The target is a SiaC family regulatory phosphoprotein domain-containing protein from Cytophagales.

Target sequence: MKDLMIHQTSYTPLIAFNTTHNVFTIAGSSYSEHTVEFYKPVLIWLNKYLTINQKPIIFHFQLSYFNTSSLRMFTEIMQVLERFPKEHKVPVYVNWFTSIDNKEMIQDGEDLKEDFPTLEFQLFLEEETLSAIE

Starting binder sequence: GLLERAAKLLDKVFSEESSPDIKSFFPLLFYQIYFIKNFKSYTPEKQEEIFKKLEEMSKEEFKKLLEEFLKENPEKFEKYLENLEEFVKNQ

The two are predicted to dock like this:
């Protein structure tokens, strides 16, 4: 199955789902007016891939900013990821990256972790992001 | 104990009788553990560096990695070990 690559814009994130290494990344900002339409092909791709995948999955959420509708889409992604380890006995690891200074995003990550206790969810707190602006 | 289980897992992974699938997926099996221990920041370039390092590591280096992971992340160690054991068993 081919990789899924969607280039970042100022209001939609990079989608980089690498099937060679099974490391899947959502990065950048997510506050599009048409969030459901943006994430629909991502969810379709992910559901299809998980029916044939036999390898561990590493999933990275590296968001700098997102709206409430995007958080709902992340929850749907988490629901998909949670079901497949139980059915296919394949480890799935979810990594949530945020600035140590971003209390709201830290809380969103903690809430997702609590809602999906069967996923191996890890928060990573970054202290410095000056280079990330560029 | 848990360290004895980890040693048995590594013996199986590095065994000459291990399946080709275990050998081909070996770096990915330890990616998350290595990443947690060595994380400073994530960039896409870091992905390839991590896989390259894991491909170079010896059995003894993996044993040390698991021992250090237990010390630093005792709450996660048994679950991660179970994930590894289950994956290897099903190959």
């Amino acid at each position: 199955m081919k990789d899924l690559m969607i280039h970042q814009t100022s209001y939609t994130p990079l989608i980089a789902f690498n099937t060679t290494h099974n490391v899947f990344t959502i990065a950048g900002s997510s506050y599009s007016e048409h969030t459901v339409e943006f994430y629909k092909p991502v969810l379709i791709w992910l559901n299809k891939y998980l029916t044939i995948n036999q390898k561990p999955i590493i999933f990275h959420f590296q968001l700098s900013y997102f709206n409430t509708s995007s958080l709902r889409m992340f929850t749907e992604i988490m629901q998909v990821l949670e079901r497949f380890p139980k059915e296919h006995k394949v480890p799935v690891y979810v990594n949530w990256f945020t600035s140590i200074d971003n209390k709201e995003m830290i809380q969103d990550g903690e809430d997702l972790k609590e809602d999906f206790p069967t996923l191996e969810f890890q928060l990573f707190l970054e202290e410095e992001t000056l280079s990330a602006i560029e | 104990g848990l360290l004895e289980r980890a040693a048995k897992l590594l013996d199986k992974v590095f065994s000459e009788e291990s399946s080709p699938d275990i050998k081909s997926f070996f770096p990915l099996l330890f990616y998350q553990i290595y990443f947690i221990k060595n994380f400073k920041s994530y960039t896409p370039e870091k992905q390839e560096e991590i896989f390259k390092k894991l491909e170079e590591m010896s059995k003894e280096e993996f044993k040390k990695l698991l021992e250090e992971f237990l010390k630093e992340n005792p709450e996660k160690f048994e679950k991660y070990l179970e994930n590894l054991e289950e994956f290897v068993k099903n190959q």

Every structure and binding outcome here is computed, with verdicts drawn from how the predicted interfaces rate and not from measurement.

Does I36G + Q91I weaken binding? Binder I36, in helix 2, grazes target Q122 and F124, and the terminal Q91 grazes target Q54.

Result: Yes, in the prediction it does, so the starting binder remains the parent sequence, the one each design builds on. G36 only brushes target F124, I91 has no steady partner, and binder F35 loses its packing on F124. Glycine may loosen the helix.

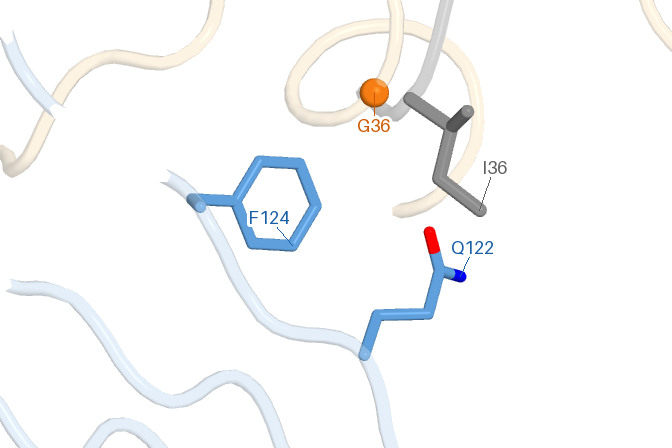
I36G near target Q122 and F124, with the old side chain gray, the new one orange and target residues blue. Each close-up shows one of several predicted models, with close polar atoms joined by dashes; the discussion ignores those that don't recur across predictions.

Is Q32Y + Q47R a neutral change for binding? Binder Q32, in helix 2, rests on target Y93 and hydrogen bonds to N95. Binder Q47, in helix 3, lies against target H21 and V23.

Result: No, it is predicted to be highly detrimental and is dropped. No reliable bound arrangement emerges. Either larger side chain could crowd the target's strands.

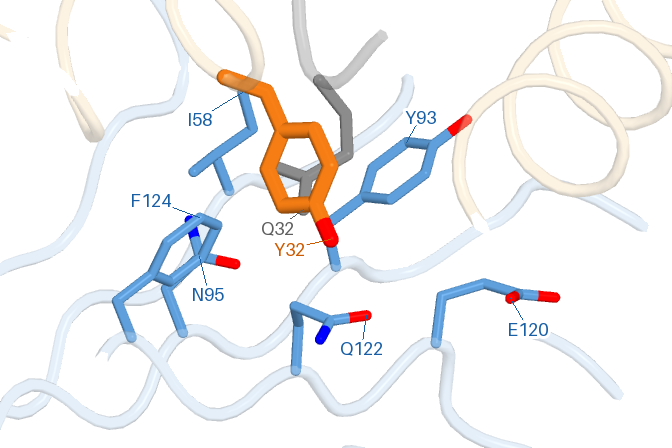
Q32Y among target I58, Y93, N95 and Q122.

If you tried Y31R + Q32R, what would you anticipate? Binder Y31 covers target V23 and I58, while its neighbor Q32 meets target Y93 and N95.

Result: A steep predicted decline, with no trustworthy placement of the binder, so the parent sequence stands. Two adjacent positive charges probably suit this partly hydrophobic surface poorly.

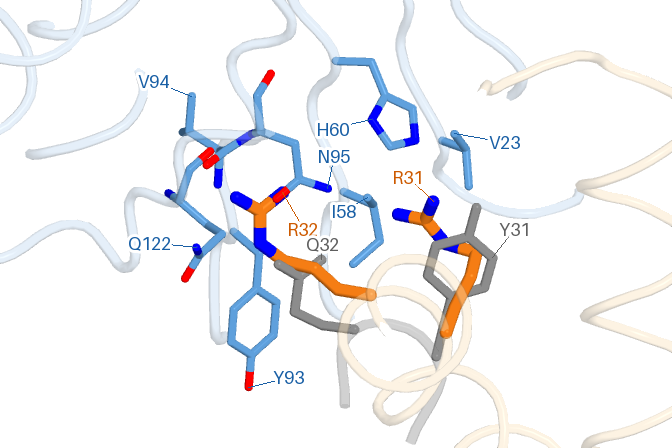
Y31R + Q32R laid onto the parent's pose, near target V23, I58, Y93 and N95.

Does Q32N + K63L reduce the binder's hold? Binder Q32 touches target Y93 and N95, whereas K63, in helix 4, has no lasting target contact.

Result: Yes, the modelled hold is reduced, and the pair is set aside. N32 keeps the hydrogen bond to target N95 but packs on I58 instead of Y93. L63 makes no steady contact, and binder N83 leaves target P91. The shorter amide may fit less well, though K63L could also matter.

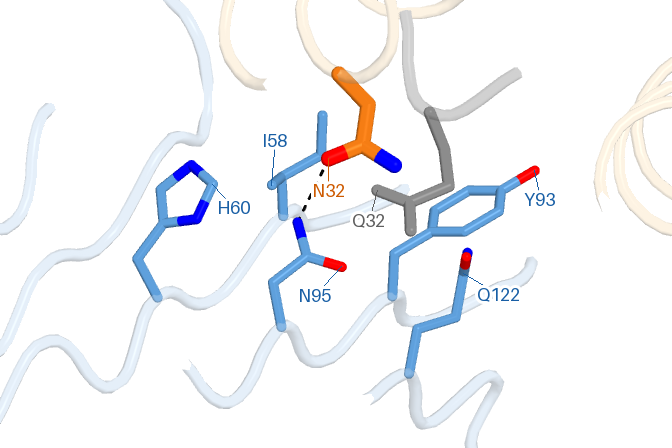
Q32N with target I58, Y93 and N95.

Does L28I + Q32E leave affinity intact? Binder L28, in helix 2, sits against target K55 and P56, one turn from where Q32 meets target Y93 and N95.

Result: No, predicted affinity drops, and neither replacement is kept. The binder shifts: I28 meets target H21 and I58, while E32 packs on I58 and hydrogen bonds to H60 and N95. Binder F35 loses target F124. The extra hydrogen bond apparently cannot make up for the displaced packing.

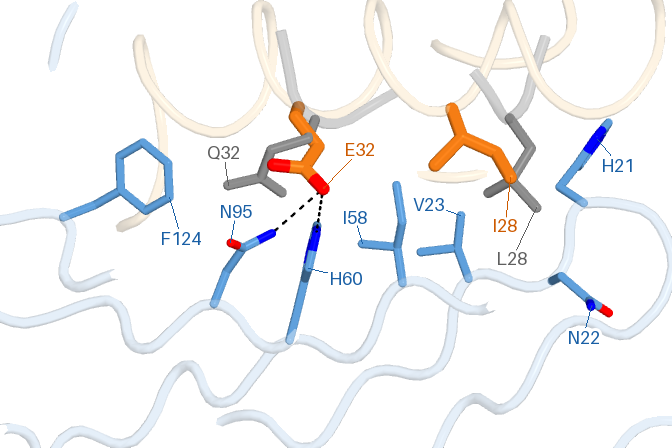
L28I + Q32E near target H21, I58, H60 and N95, with the old binder laid onto the new pose.

Does Y31L + F51D weaken binding? Binder Y31 packs against target V23 and I58, and F51, in helix 3, against target H21 and V23.

Result: Yes, severely by the prediction, which finds no dependable docking. The parent sequence stays. Removing both rings around target V23 and adding a charge likely spoils a hydrophobic patch.

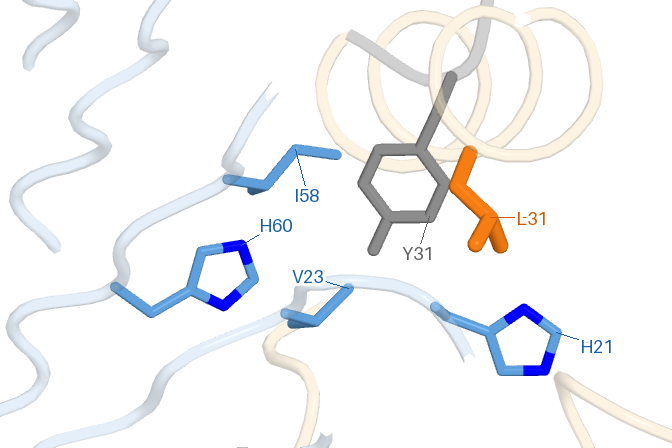
Y31L beside target H21, V23, I58 and H60.

Is F51L + Y80R neutral for binding? Binder F51 covers target H21 and V23, and Y80, in helix 5, lies on target Y93 and E120.

Result: No, it is computed to be detrimental and is discarded. L51 keeps both partners, but R80 finds no steady one. Binder Q47 gains a hydrogen bond to target Q62, while binder E48 loses target H21 and binder F35 loses target F124. The missing ring at position 80 is a plausible cause.

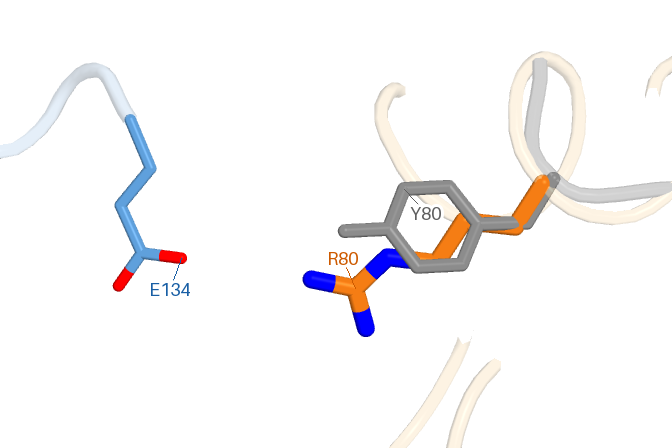
Y80R with target E134, the old binder laid onto the new pose.

What would you anticipate from Y42L + N83H? Binder Y42, in a loop, packs on target H60 and F97, hydrogen bonds to T25 and bonds through its backbone to Q62. Binder N83, in helix 5, touches target P91.

Result: A predicted improvement, making this the parent sequence. L42 retains only the backbone bond. H83 packs on target P91, Y93 and E120 and hydrogen bonds to Y93, and binder S41 gains a backbone bond to target E126. Histidine's broader contact or a resettled loop could be responsible.

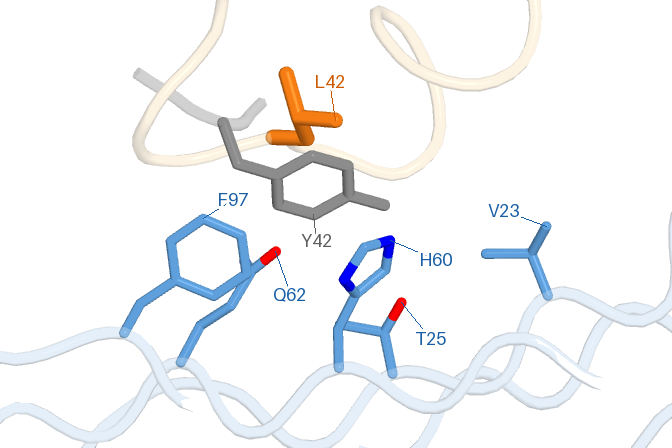
Y42L near target T25, H60, Q62 and F97.

Does F25Y + H83D loosen the binder's hold? Binder F25, in helix 2, now rests on target P56 and P91, and H83 spans target P91, Y93 and E120.

Result: No, the predicted hold is about the same, and the parent sequence is retained. Y25 packs as before. D83 still hydrogen bonds to target Y93 but brings a like charge near E120. Binder I36 gains target F97, while binder K79 loses its packing on target E120 and binder S41 its backbone bond to target E126. The preserved bond to Y93 may matter more than histidine's ring.

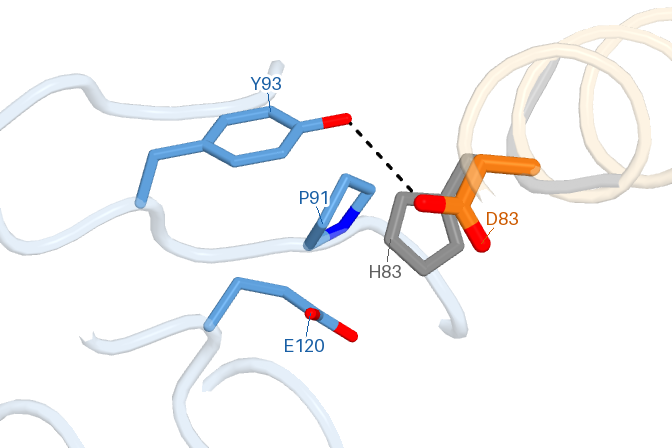
H83D with target P91, Y93 and E120.

Does S24D + F87M leave affinity intact? Binder S24, in helix 2, skims target K55, and F87, in helix 5, packs on target V90.

Result: No, computed affinity falls, so the pair is not adopted. D24 forms a salt bridge with target K55, and M87 moves to target P56. Losing the rigid aromatic ring may cost more than the bridge returns.

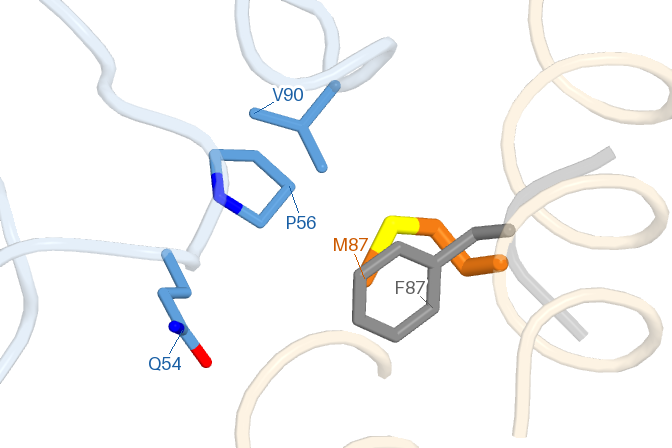
F87M near target Q54, P56 and V90.

Does Y31L + E48Q weaken binding? Binder Y31 now packs on target V23, I58 and H60 and hydrogen bonds to H60. Binder E48, in helix 3, hydrogen bonds to target H21.

Result: Yes, weaker binding is predicted, and the parent sequence stays. L31 keeps only target I58, and Q48 hardly reaches target H21. Binder L28 and F51 lose target I58 and V23 respectively, though binder Q47 gains a bond to target H60. Leucine probably lacks the reach and the hydroxyl that make tyrosine useful here.

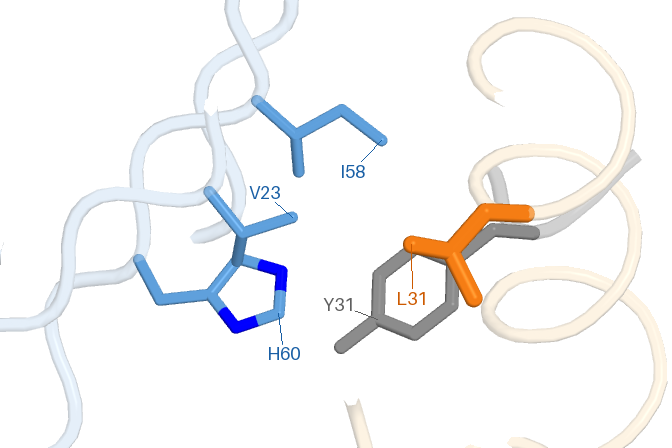
Y31L with target V23, I58 and H60.

Is L28K + K40D a neutral change? Binder L28 nestles against target P56 and I58, and the loop residue K40 lies against target E126.

Result: No, it is predicted to be very damaging and is dropped. The binder has no convincing placement. Lysine would put a charge on a nonpolar patch, and aspartate could repel target E126.

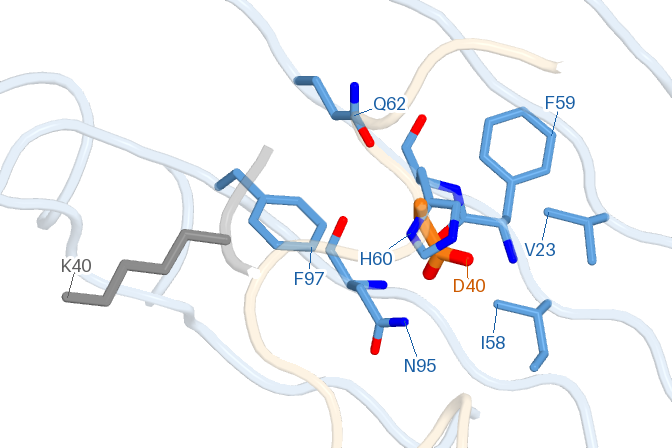
K40D laid onto the parent's pose, with target H60, Q62, N95 and F97.

If you tried L29R + S41D, what would you expect? Binder L29, in helix 2, only grazes target Y93. The loop residue S41 hydrogen bonds to target E126 through both backbone and side chain.

Result: A large predicted decline, leaving the parent sequence in place. R29 packs on target Y93, but D41 has no stable contact and the binder shifts. Binder I36 gains target F97, while binder Y31 loses target V23 and binder K79 loses its salt bridge to target E120. Swapping a hydrogen bond donor for a negative charge beside E126 may dislodge the loop.

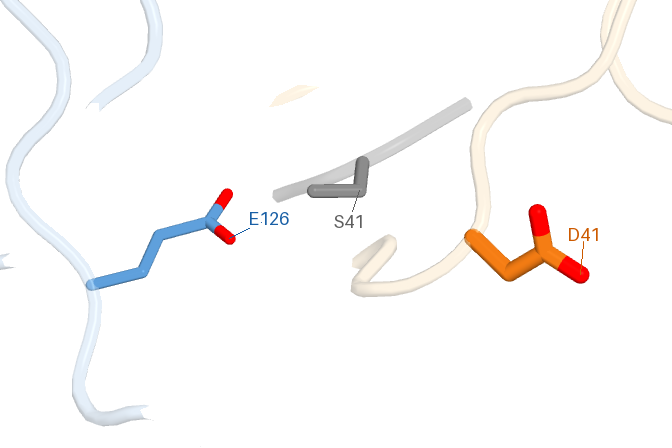
S41D beside target E126.

Does S24D + F39Q reduce the binder's hold? Binder S24 lightly touches target K55, and the loop residue F39 has no consistent partner.

Result: No, the modelled hold becomes firmer, and this becomes the parent sequence. D24 again forms a salt bridge with target K55, Q39 packs on target F124, and binder I36 gains target Q122. Since the same bridge accompanied a decline alongside F87M, the partner replacement seems to matter.

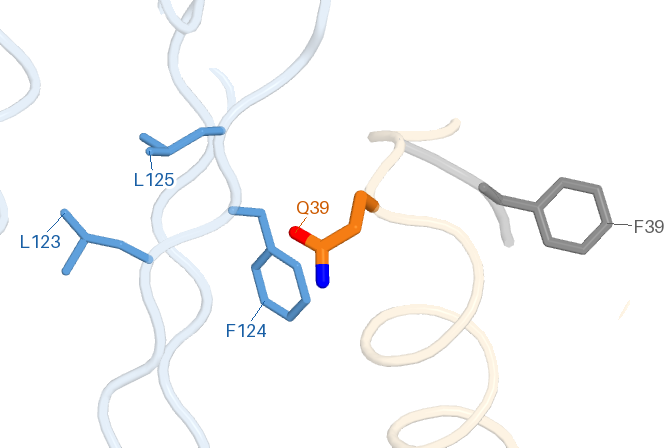
F39Q near target L123, F124 and L125, with the old binder laid onto the new pose.

Does P20K + N90Q leave affinity intact? Binder P20, early in helix 2, makes no steady target contact, and N90, in helix 5, just brushes target K89.

Result: Predicted affinity actually increases, and both replacements enter the parent sequence. K20 puts a like charge near target K55, Q90 still only brushes K89, and binder L29 now packs on target Y93. These contacts do not readily explain the gain.

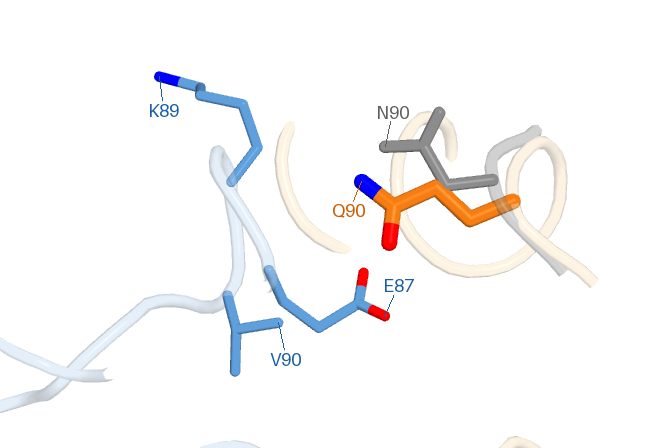
N90Q near target E87, K89 and V90.

Does K46H + E86H weaken binding? Neither binder K46, in helix 3, nor E86, in helix 5, has a steady target contact in the parent sequence.

Result: Yes, sharply in the prediction, so the pair is left out. H46 stays clear of the target and H86 packs on target K89. Binder F25 gains target P91, but binder L29 and Y31 lose packing on target Y93 and H60 respectively. Removing a negative charge near K89 may contribute, though the size of the fall is unexplained.

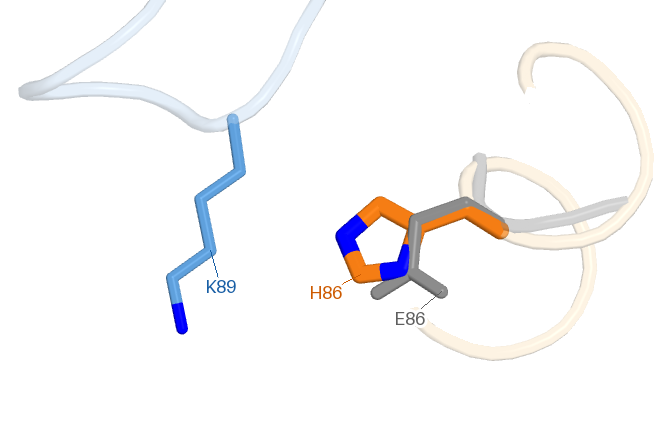
E86H beside target K89.

The best design carries P20K + S24D + F39Q + Y42L + N83H + N90Q. It is predicted to bind far better than the starting binder, with a confidently modelled interface.

Final binder sequence: GLLERAAKLLDKVFSEESSKDIKDFFPLLFYQIYFIKNQKSLTPEKQEEIFKKLEEMSKEEFKKLLEEFLKENPEKFEKYLEHLEEFVKQQ

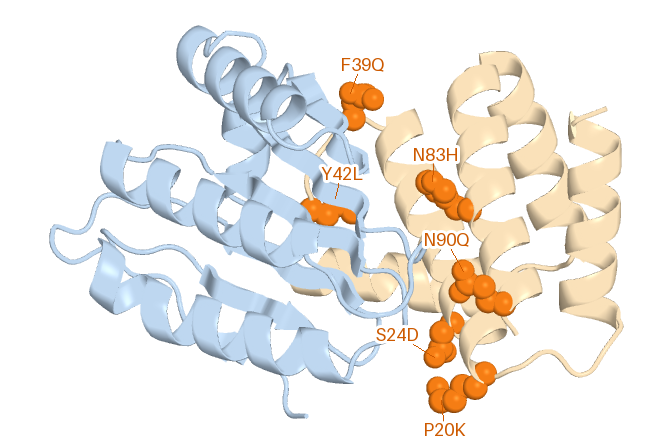
The whole final complex, target pale blue and binder pale orange, with side chains that differ from the start as orange spheres.

Because replacements came in pairs, the preferences at single positions are inferences. The predictions favor a hydrophobic and aromatic core: binder L28 on target P56 and I58, Y31 on target V23, I58 and H60, F35 on target H60, F97 and F124, and F51 on target H21 and V23. Binder I36, Y80 and F87 extend it to target F124, Y93 and P56 respectively.

Around that core, they favor well-matched polar groups. Glutamine at binder position 32 reaches target Y93 and N95, and every design replacing it fares worse. Binder S41 bonds to target E126, binder E48 to target H21, and histidine or aspartate at binder position 83 to target Y93. Binder D24 and K79 supply opposite charges for target K55 and E120.

The predictions argue against charges at binder positions 28, 31 and 51, acidic residues at 40 and 41 near target E126, glycine at 36, and giving up the rings at 31, 80 and 87.